Scientist: A lysine stands out among the glutamates on the strands of this site. The target is a bacterial DUF5666 domain-containing protein, and the binder is an antibody Fv, numbered sequentially along each chain.

Target: MKHLIGMLLLAGTVLSASPSIQAGEEFYGTIEKRPEGKVGTWTIGGREVVVTEKTKLEEDEGPLVVGACVEVEYEGDSVEEIETEKPEKCRKGRNPS

Starting design: VH: EVQLVESGGGLVQPGRSLRLSCAASGFTFSLYSMHWVRQVPGKGLEWVSGISEDGSSTGYVKSVKGRFTISRDNAKNSLYLQMNSLRAEDTALYYCVKVNILKRSNKLKTSWGQGTLVTVSS VL: DIQMTQSPSTLSASVGDRVTITCRASQSIRKLLAWYQQKPGKAPKFLIYKASNLGRGTPSRFSGSGDGTEFSLTISSLQPDDFATYYCLEYFQLPFTFGQGTKVEIK

Modelled complex:
Amino acid sequence: MKHLIGMLLLAGTVLSASPSIQAGEEFYGTIEKRPEGKVGTWTIGGREVVVTEKTKLEEDEGPLVVGACVEVEYEGDSVEEIETEKPEKCRKGRNPS
Amino acid sequence: EVQLVESGGGLVQPGRSLRLSCAASGFTFSLYSMHWVRQVPGKGLEWVSGISEDGSSTGYVKSVKGRFTISRDNAKNSLYLQMNSLRAEDTALYYCVKVNILKRSNKLKTSWGQGTLVTVSS
Amino acid sequence: DIQMTQSPSTLSASVGDRVTITCRASQSIRKLLAWYQQKPGKAPKFLIYKASNLGRGTPSRFSGSGDGTEFSLTISSLQPDDFATYYCLEYFQLPFTFGQGTKVEIK
Repeated sequence: MKHLIGMLLLAGTVLSASPSIQAGEEFYGTIEKRPEGKVGTWTIGGREVVVTEKTKLEEDEGPLVVGACVEVEYEGDSVEEIETEKPEKCRKGRNPS
Repeated sequence: EVQLVESGGGLVQPGRSLRLSCAASGFTFSLYSMHWVRQVPGKGLEWVSGISEDGSSTGYVKSVKGRFTISRDNAKNSLYLQMNSLRAEDTALYYCVKVNILKRSNKLKTSWGQGTLVTVSS
Repeated sequence: DIQMTQSPSTLSASVGDRVTITCRASQSIRKLLAWYQQKPGKAPKFLIYKASNLGRGTPSRFSGSGDGTEFSLTISSLQPDDFATYYCLEYFQLPFTFGQGTKVEIK
């Protein structure tokens, strides 16, 4: 990971080191893109969200598919949980983004 | 959907042992701490024991410490409570509980089974 | 260990009433308090976390407040489905501790 950053585009690549999800430990957004499996980079509410095997997924309000409203919750810089939510949460989400 | 199914309860004499099991499905078991909560007839709810996601950390209420052992098998999606030296006071409905507490937000979520009844009586 | 004192033990009310249940901790638990609803023969149902945040599916007539040692659960307009026993739970430290419960029954 880090060695890639060292060489790569330099150009503000993943180095965008800051997933400074503003102090909030969570945000709401619609899934716009995800990999075929679980692990990889998802696009939610216009943000890139890195999902790993340790990320918790909750589908109580429906499947985690493109078009679904979800809540993304962080622990530090890592995504701890992604959970489906009712669509109205994405219309009034606190998503500063 | 989350399912938690407890088993192993029954009628047992004081001083004897019993082992409770909880079969979990519908979620990635190894990512959640698991707990036992009991409800004594005529009384409220009491947290009994908990175990961390990987099983490395356990906790017990004082009244059962040294007598009860919580364990989990992540390969079998199963939670256990070994109950030794049972007393009449241990008579209760025992619930298996999936617990998730998010560290930064402190959001809590729990999912409960339907319970298995343990009766300790002469 | 933290002691949780819940009051009243029983509360008689009519449909449409505003009811308030209180819970007091023996030491500060910050906002790490949850509320549960339980009906006879059923497992507890999660209502509120972190003193005031509604869980998913919790009707908006439920609200919670408090910080430190004093907490309350309010039902703004009691519905027939709300007759049940309510428990607070501190999850600040192990062992977690429930209040003794408040039975809300029809007047």

Colleague: That lysine is target K56, touched by heavy L31, Y32 and N100. The structures and binding effects we discuss are inferred by computation, not observed. Each design is compared with the template, the best so far.

Scientist: What would you expect from heavy Y32I + heavy S105P + light R56N?

Colleague: Expect far weaker binding. The swaps remove heavy Y32's hydrogen bond to target E58 and light R56's salt bridges to target D60, E61 and E83, while proline may distort CDR-H3. No reliable pose emerges, and no single swap can be blamed.

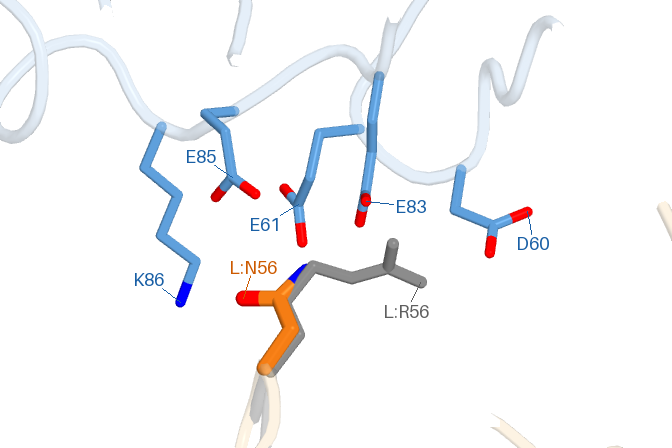
Light R56N, overlaid on the template's pose near target D60, E61 and E83, with the old side chain gray, the new orange and target residues blue. These views use one predicted model apiece and draw its polar contacts as dashes; the discussion ignores those that don't recur across predictions.

Scientist: Would heavy Y32S + K98E + R104I be a stronger or weaker candidate?

Colleague: Far weaker, the prediction says, with no dependable placement. Heavy Y32 and K98 both hold target E58 in the template, so losing those bonds and bringing in a negative charge plausibly hurts. Heavy R104 only grazes the target.

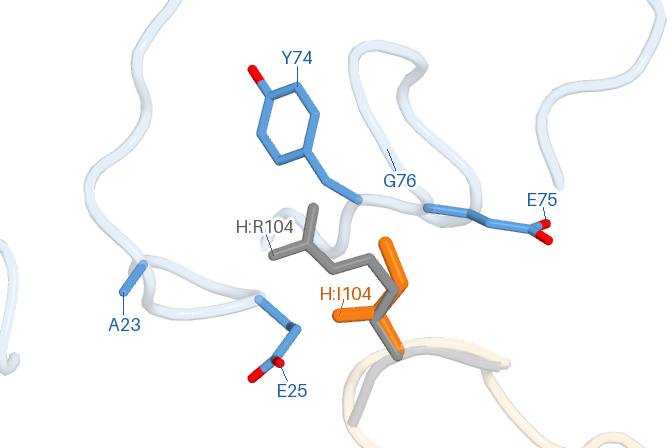
Heavy R104I, overlaid on the template's pose near target E25, Y74 and E75.

Scientist: Consider heavy S105H + K107R. Does it raise, lower or preserve binding?

Colleague: It lowers predicted binding sharply, leaving the pose uncertain. In the template, heavy K107 pairs with target E71 and E83, and heavy S105 brushes target E73. Arginine keeps the charge, so bulk or geometry at either position may be the trouble.

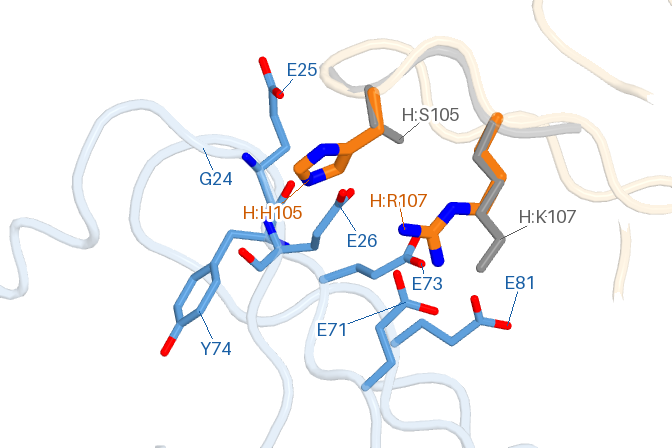
Heavy S105H + K107R, overlaid on the template's pose near target E71, E73 and E81.

Scientist: Does heavy N100M outperform the template?

Colleague: It is predicted to, and becomes the template. In CDR-H3, hydrogen bonds to target K56 and E81 give way to packing against both and E58. The pose shifts: heavy S105 hydrogen-bonds to target E73, and heavy K109 trades its salt bridge with target E81 for E58 and D60. The gain may lie in that rearrangement.

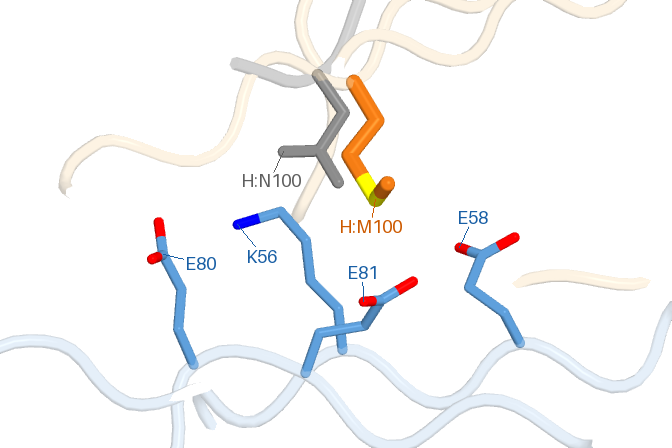
Heavy N100M beside target K56, E58 and E81.

Scientist: Tell me whether heavy S105G improves affinity.

Colleague: No, predicted affinity drops. Glycine lacks the hydroxyl that bonds to target E73, and in the shifted pose heavy L102 leaves that glutamate too. Light R56 exchanges target E61 for E71 and E85, apparently without compensating.

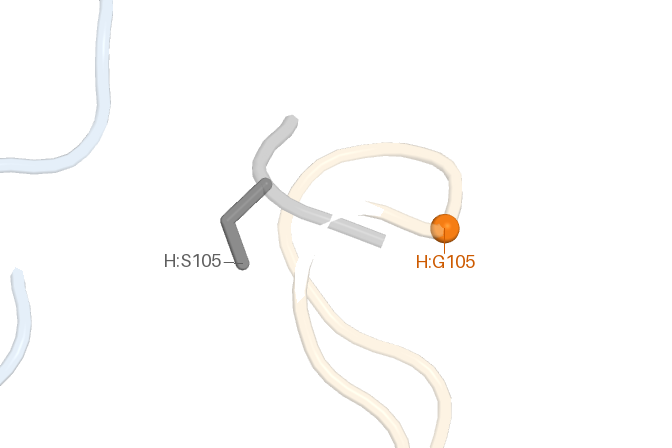
Heavy S105G, with the template overlaid on the new pose.

Scientist: What should I expect from heavy K107H + K109H?

Colleague: Expect much weaker binding, with no trustworthy pose. The template's heavy K107 forms salt bridges with target E71, E81 and E83, and heavy K109 with target E58, D60 and E83. Histidines, shorter and mostly neutral, probably cannot sustain that network.

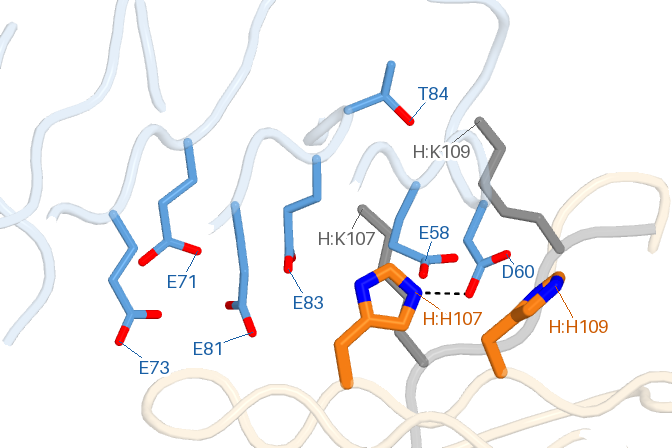
Heavy K107H + K109H among target E58, D60, E71 and E83.

Scientist: Is heavy N106L + light R56H stronger or weaker?

Colleague: Stronger, as modelled, and both swaps enter the template. In CDR-L2, arginine's salt bridges to target D60 and E61 give way to histidine packing against D60, E61 and E83 and hydrogen-bonding to the latter two. Heavy position 106 makes no lasting contact either way, which points toward histidine, though neither swap is isolated.

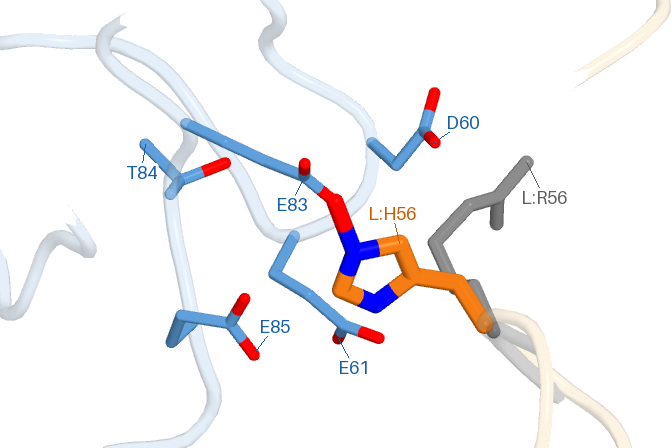
Light R56H near target D60, E61 and E83, with the template overlaid on the new pose.

Scientist: Consider heavy R104V + light F96W. What happens to binding?

Colleague: Predicted binding is roughly preserved, and the template stays. Heavy R104 rests against target G24 and bonds to the Y74 backbone; valine, in a shifted pose, leans on target E75 instead, perhaps an even trade. Light position 96 has no stable contact before or after.

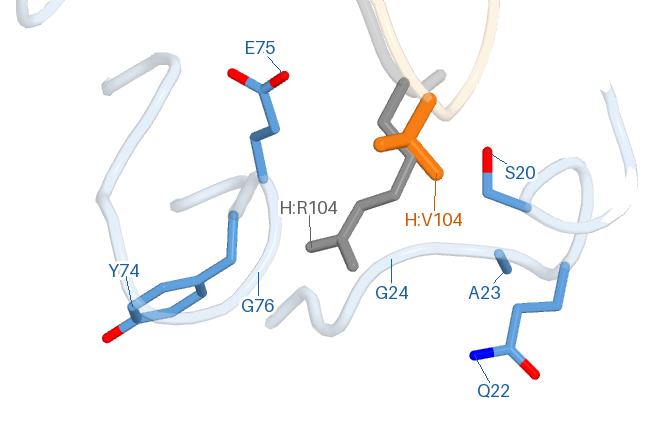
Heavy R104V near target G24, Y74 and E75.

Scientist: Is it fair to say heavy S57T + K107S beats the template?

Colleague: No, it is predicted to fall far short. The pose moves, and threonine in CDR-H2 gains packing against target L10, but serine loses the salt bridges to target E71, E81 and E83. The missing charge is the likelier cause.

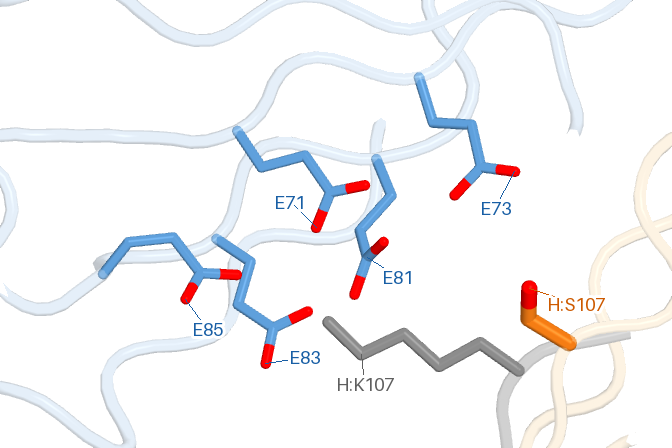
Heavy K107S near target E71, E81 and E83.

Scientist: Does heavy I101L improve affinity?

Colleague: No, computed affinity is about steady, so the template stands. These similarly sized hydrophobic side chains both merely skim target E80.

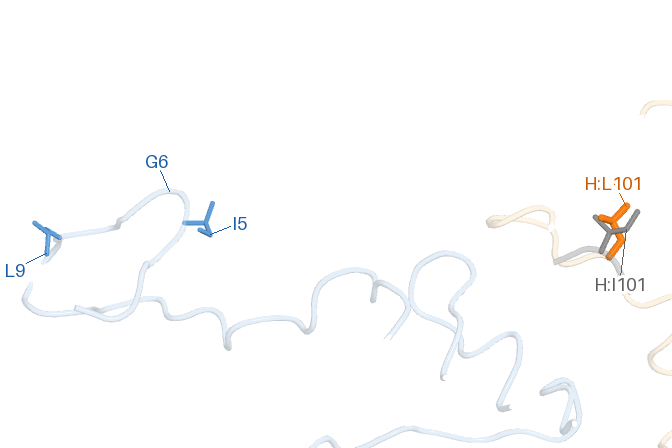
Heavy I101L near target I5, G6 and L9.

Scientist: What would you expect of light F92L?

Colleague: Expect roughly unchanged binding. The CDR-L3 phenylalanine has no steady partner, and leucine only grazes target L9. The swap is not kept.

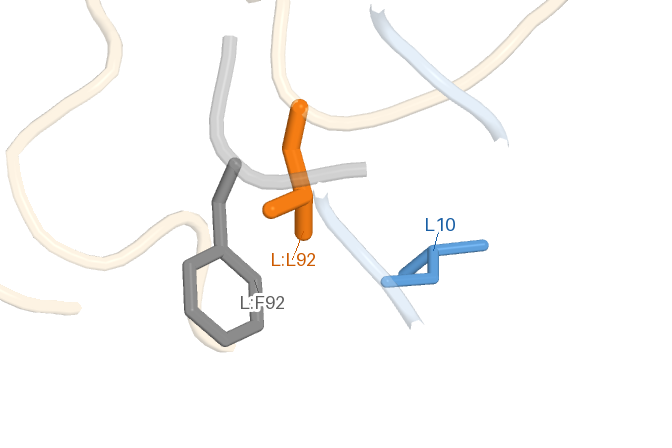
Light F92L near target L10.

Scientist: Would heavy S56Y be stronger or weaker?

Colleague: Neither; it is modelled as about equivalent and is left out. This CDR-H2 position makes no sustained target contact, even with the larger ring.

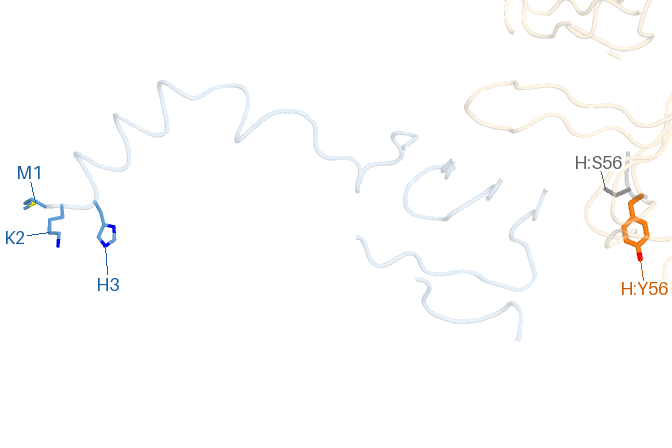
Heavy S56Y near target M1, K2 and H3.

Scientist: Consider heavy M100N + I101L + R104V. Does binding rise, fall or hold?

Colleague: Predicted binding rises, making this the template. The restored asparagine hydrogen-bonds to target K56 and E81, leucine brushes target K56 and E80, and valine packs against target G24 and E75, giving up the Y74 backbone bond. The pose shifts, and heavy K107 loses target E81. Earlier, methionine beats asparagine and designs with the other swaps change little, so context probably matters; the contacts alone don't explain the gain.

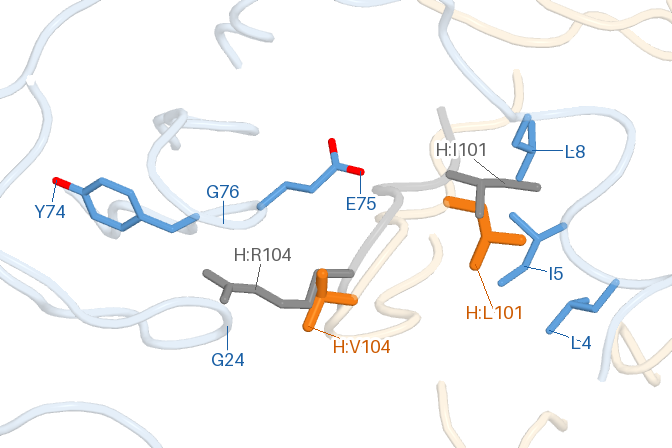
Heavy I101L + R104V near target I5, G24, Y74 and E75.

Scientist: Does heavy S33W + S57F + K109Y outperform that template?

Colleague: No, its predicted binding is far poorer, with no credible pose. Tyrosine cannot replace heavy K109's salt bridges to target E58 and D60. Neither serine has a steady target contact, but bulky rings there could also disturb the loops.

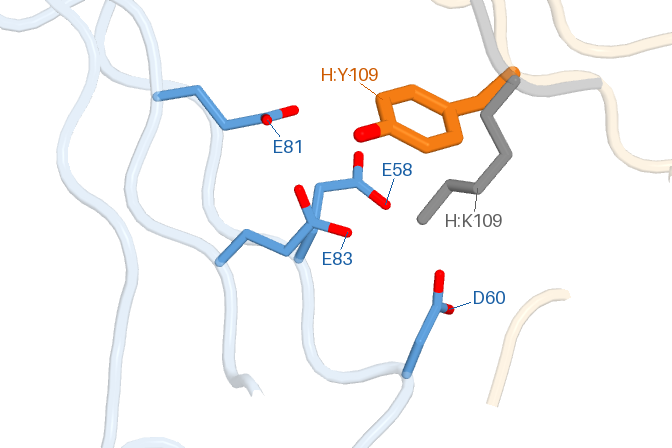
Heavy K109Y, overlaid on the template's pose near target E58 and D60.

Scientist: Tell me whether heavy L31Y improves affinity.

Colleague: No, predicted affinity drops steeply. In CDR-H1, tyrosine keeps leucine's packing against target K54 and K56 and adds a hydrogen bond to the target E53 backbone. The pose shifts, and heavy K103 and K107 gain contacts too. These contacts don't explain the loss, though the larger ring may force a poorer fit.

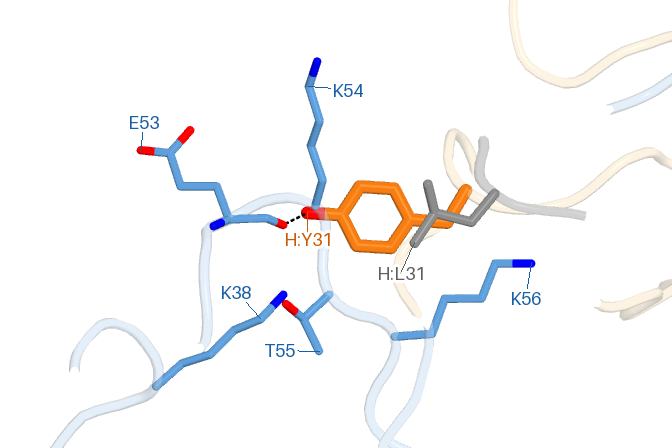
Heavy L31Y beside target E53, K54 and K56.

Scientist: Which design is best overall?

Colleague: The one carrying heavy I101L + heavy R104V + heavy N106L + light R56H. It is predicted to bind far better than the start, with moderate confidence in its interface.

Final design: VH: EVQLVESGGGLVQPGRSLRLSCAASGFTFSLYSMHWVRQVPGKGLEWVSGISEDGSSTGYVKSVKGRFTISRDNAKNSLYLQMNSLRAEDTALYYCVKVNLLKVSLKLKTSWGQGTLVTVSS VL: DIQMTQSPSTLSASVGDRVTITCRASQSIRKLLAWYQQKPGKAPKFLIYKASNLGHGTPSRFSGSGDGTEFSLTISSLQPDDFATYYCLEYFQLPFTFGQGTKVEIK

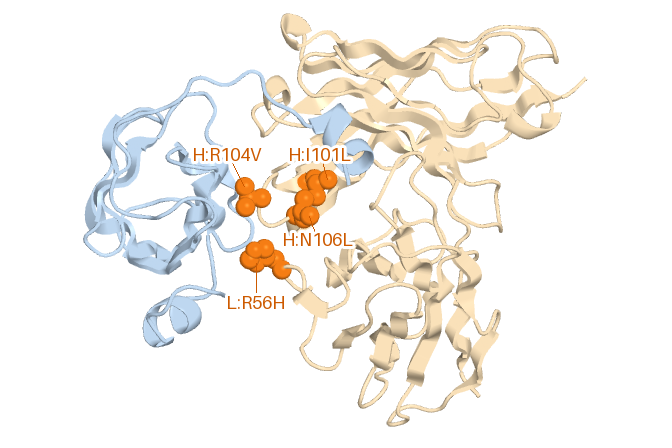
The final complex, target pale blue and binder pale orange, with side chains changed from the start as orange spheres.

Scientist: So what does this target want from a binder?

Colleague: The predictions favor a CDR-H3 that meets the acidic surface with lysines: heavy K98 at target E58, heavy K103 at target E75, heavy K107 at target E71 and E83, and heavy K109 at target E58 and D60. They favor a small hydrogen-bonding serine at heavy 105 for target E73, with hydrophobic packing from heavy L102 and V104. Around target K56 they retain heavy L31, Y32 and N100, the last preferred in combination with heavy L101 and V104. Light 56 need not be arginine: histidine, introduced alongside heavy L106, offers packing and hydrogen bonds.

They disfavor tyrosine at heavy 31, glycine at heavy 105, and designs replacing heavy Y32, K98, K107 or K109, although those replacements always come with other swaps. Single swaps at positions with little or no target contact offer little predicted benefit.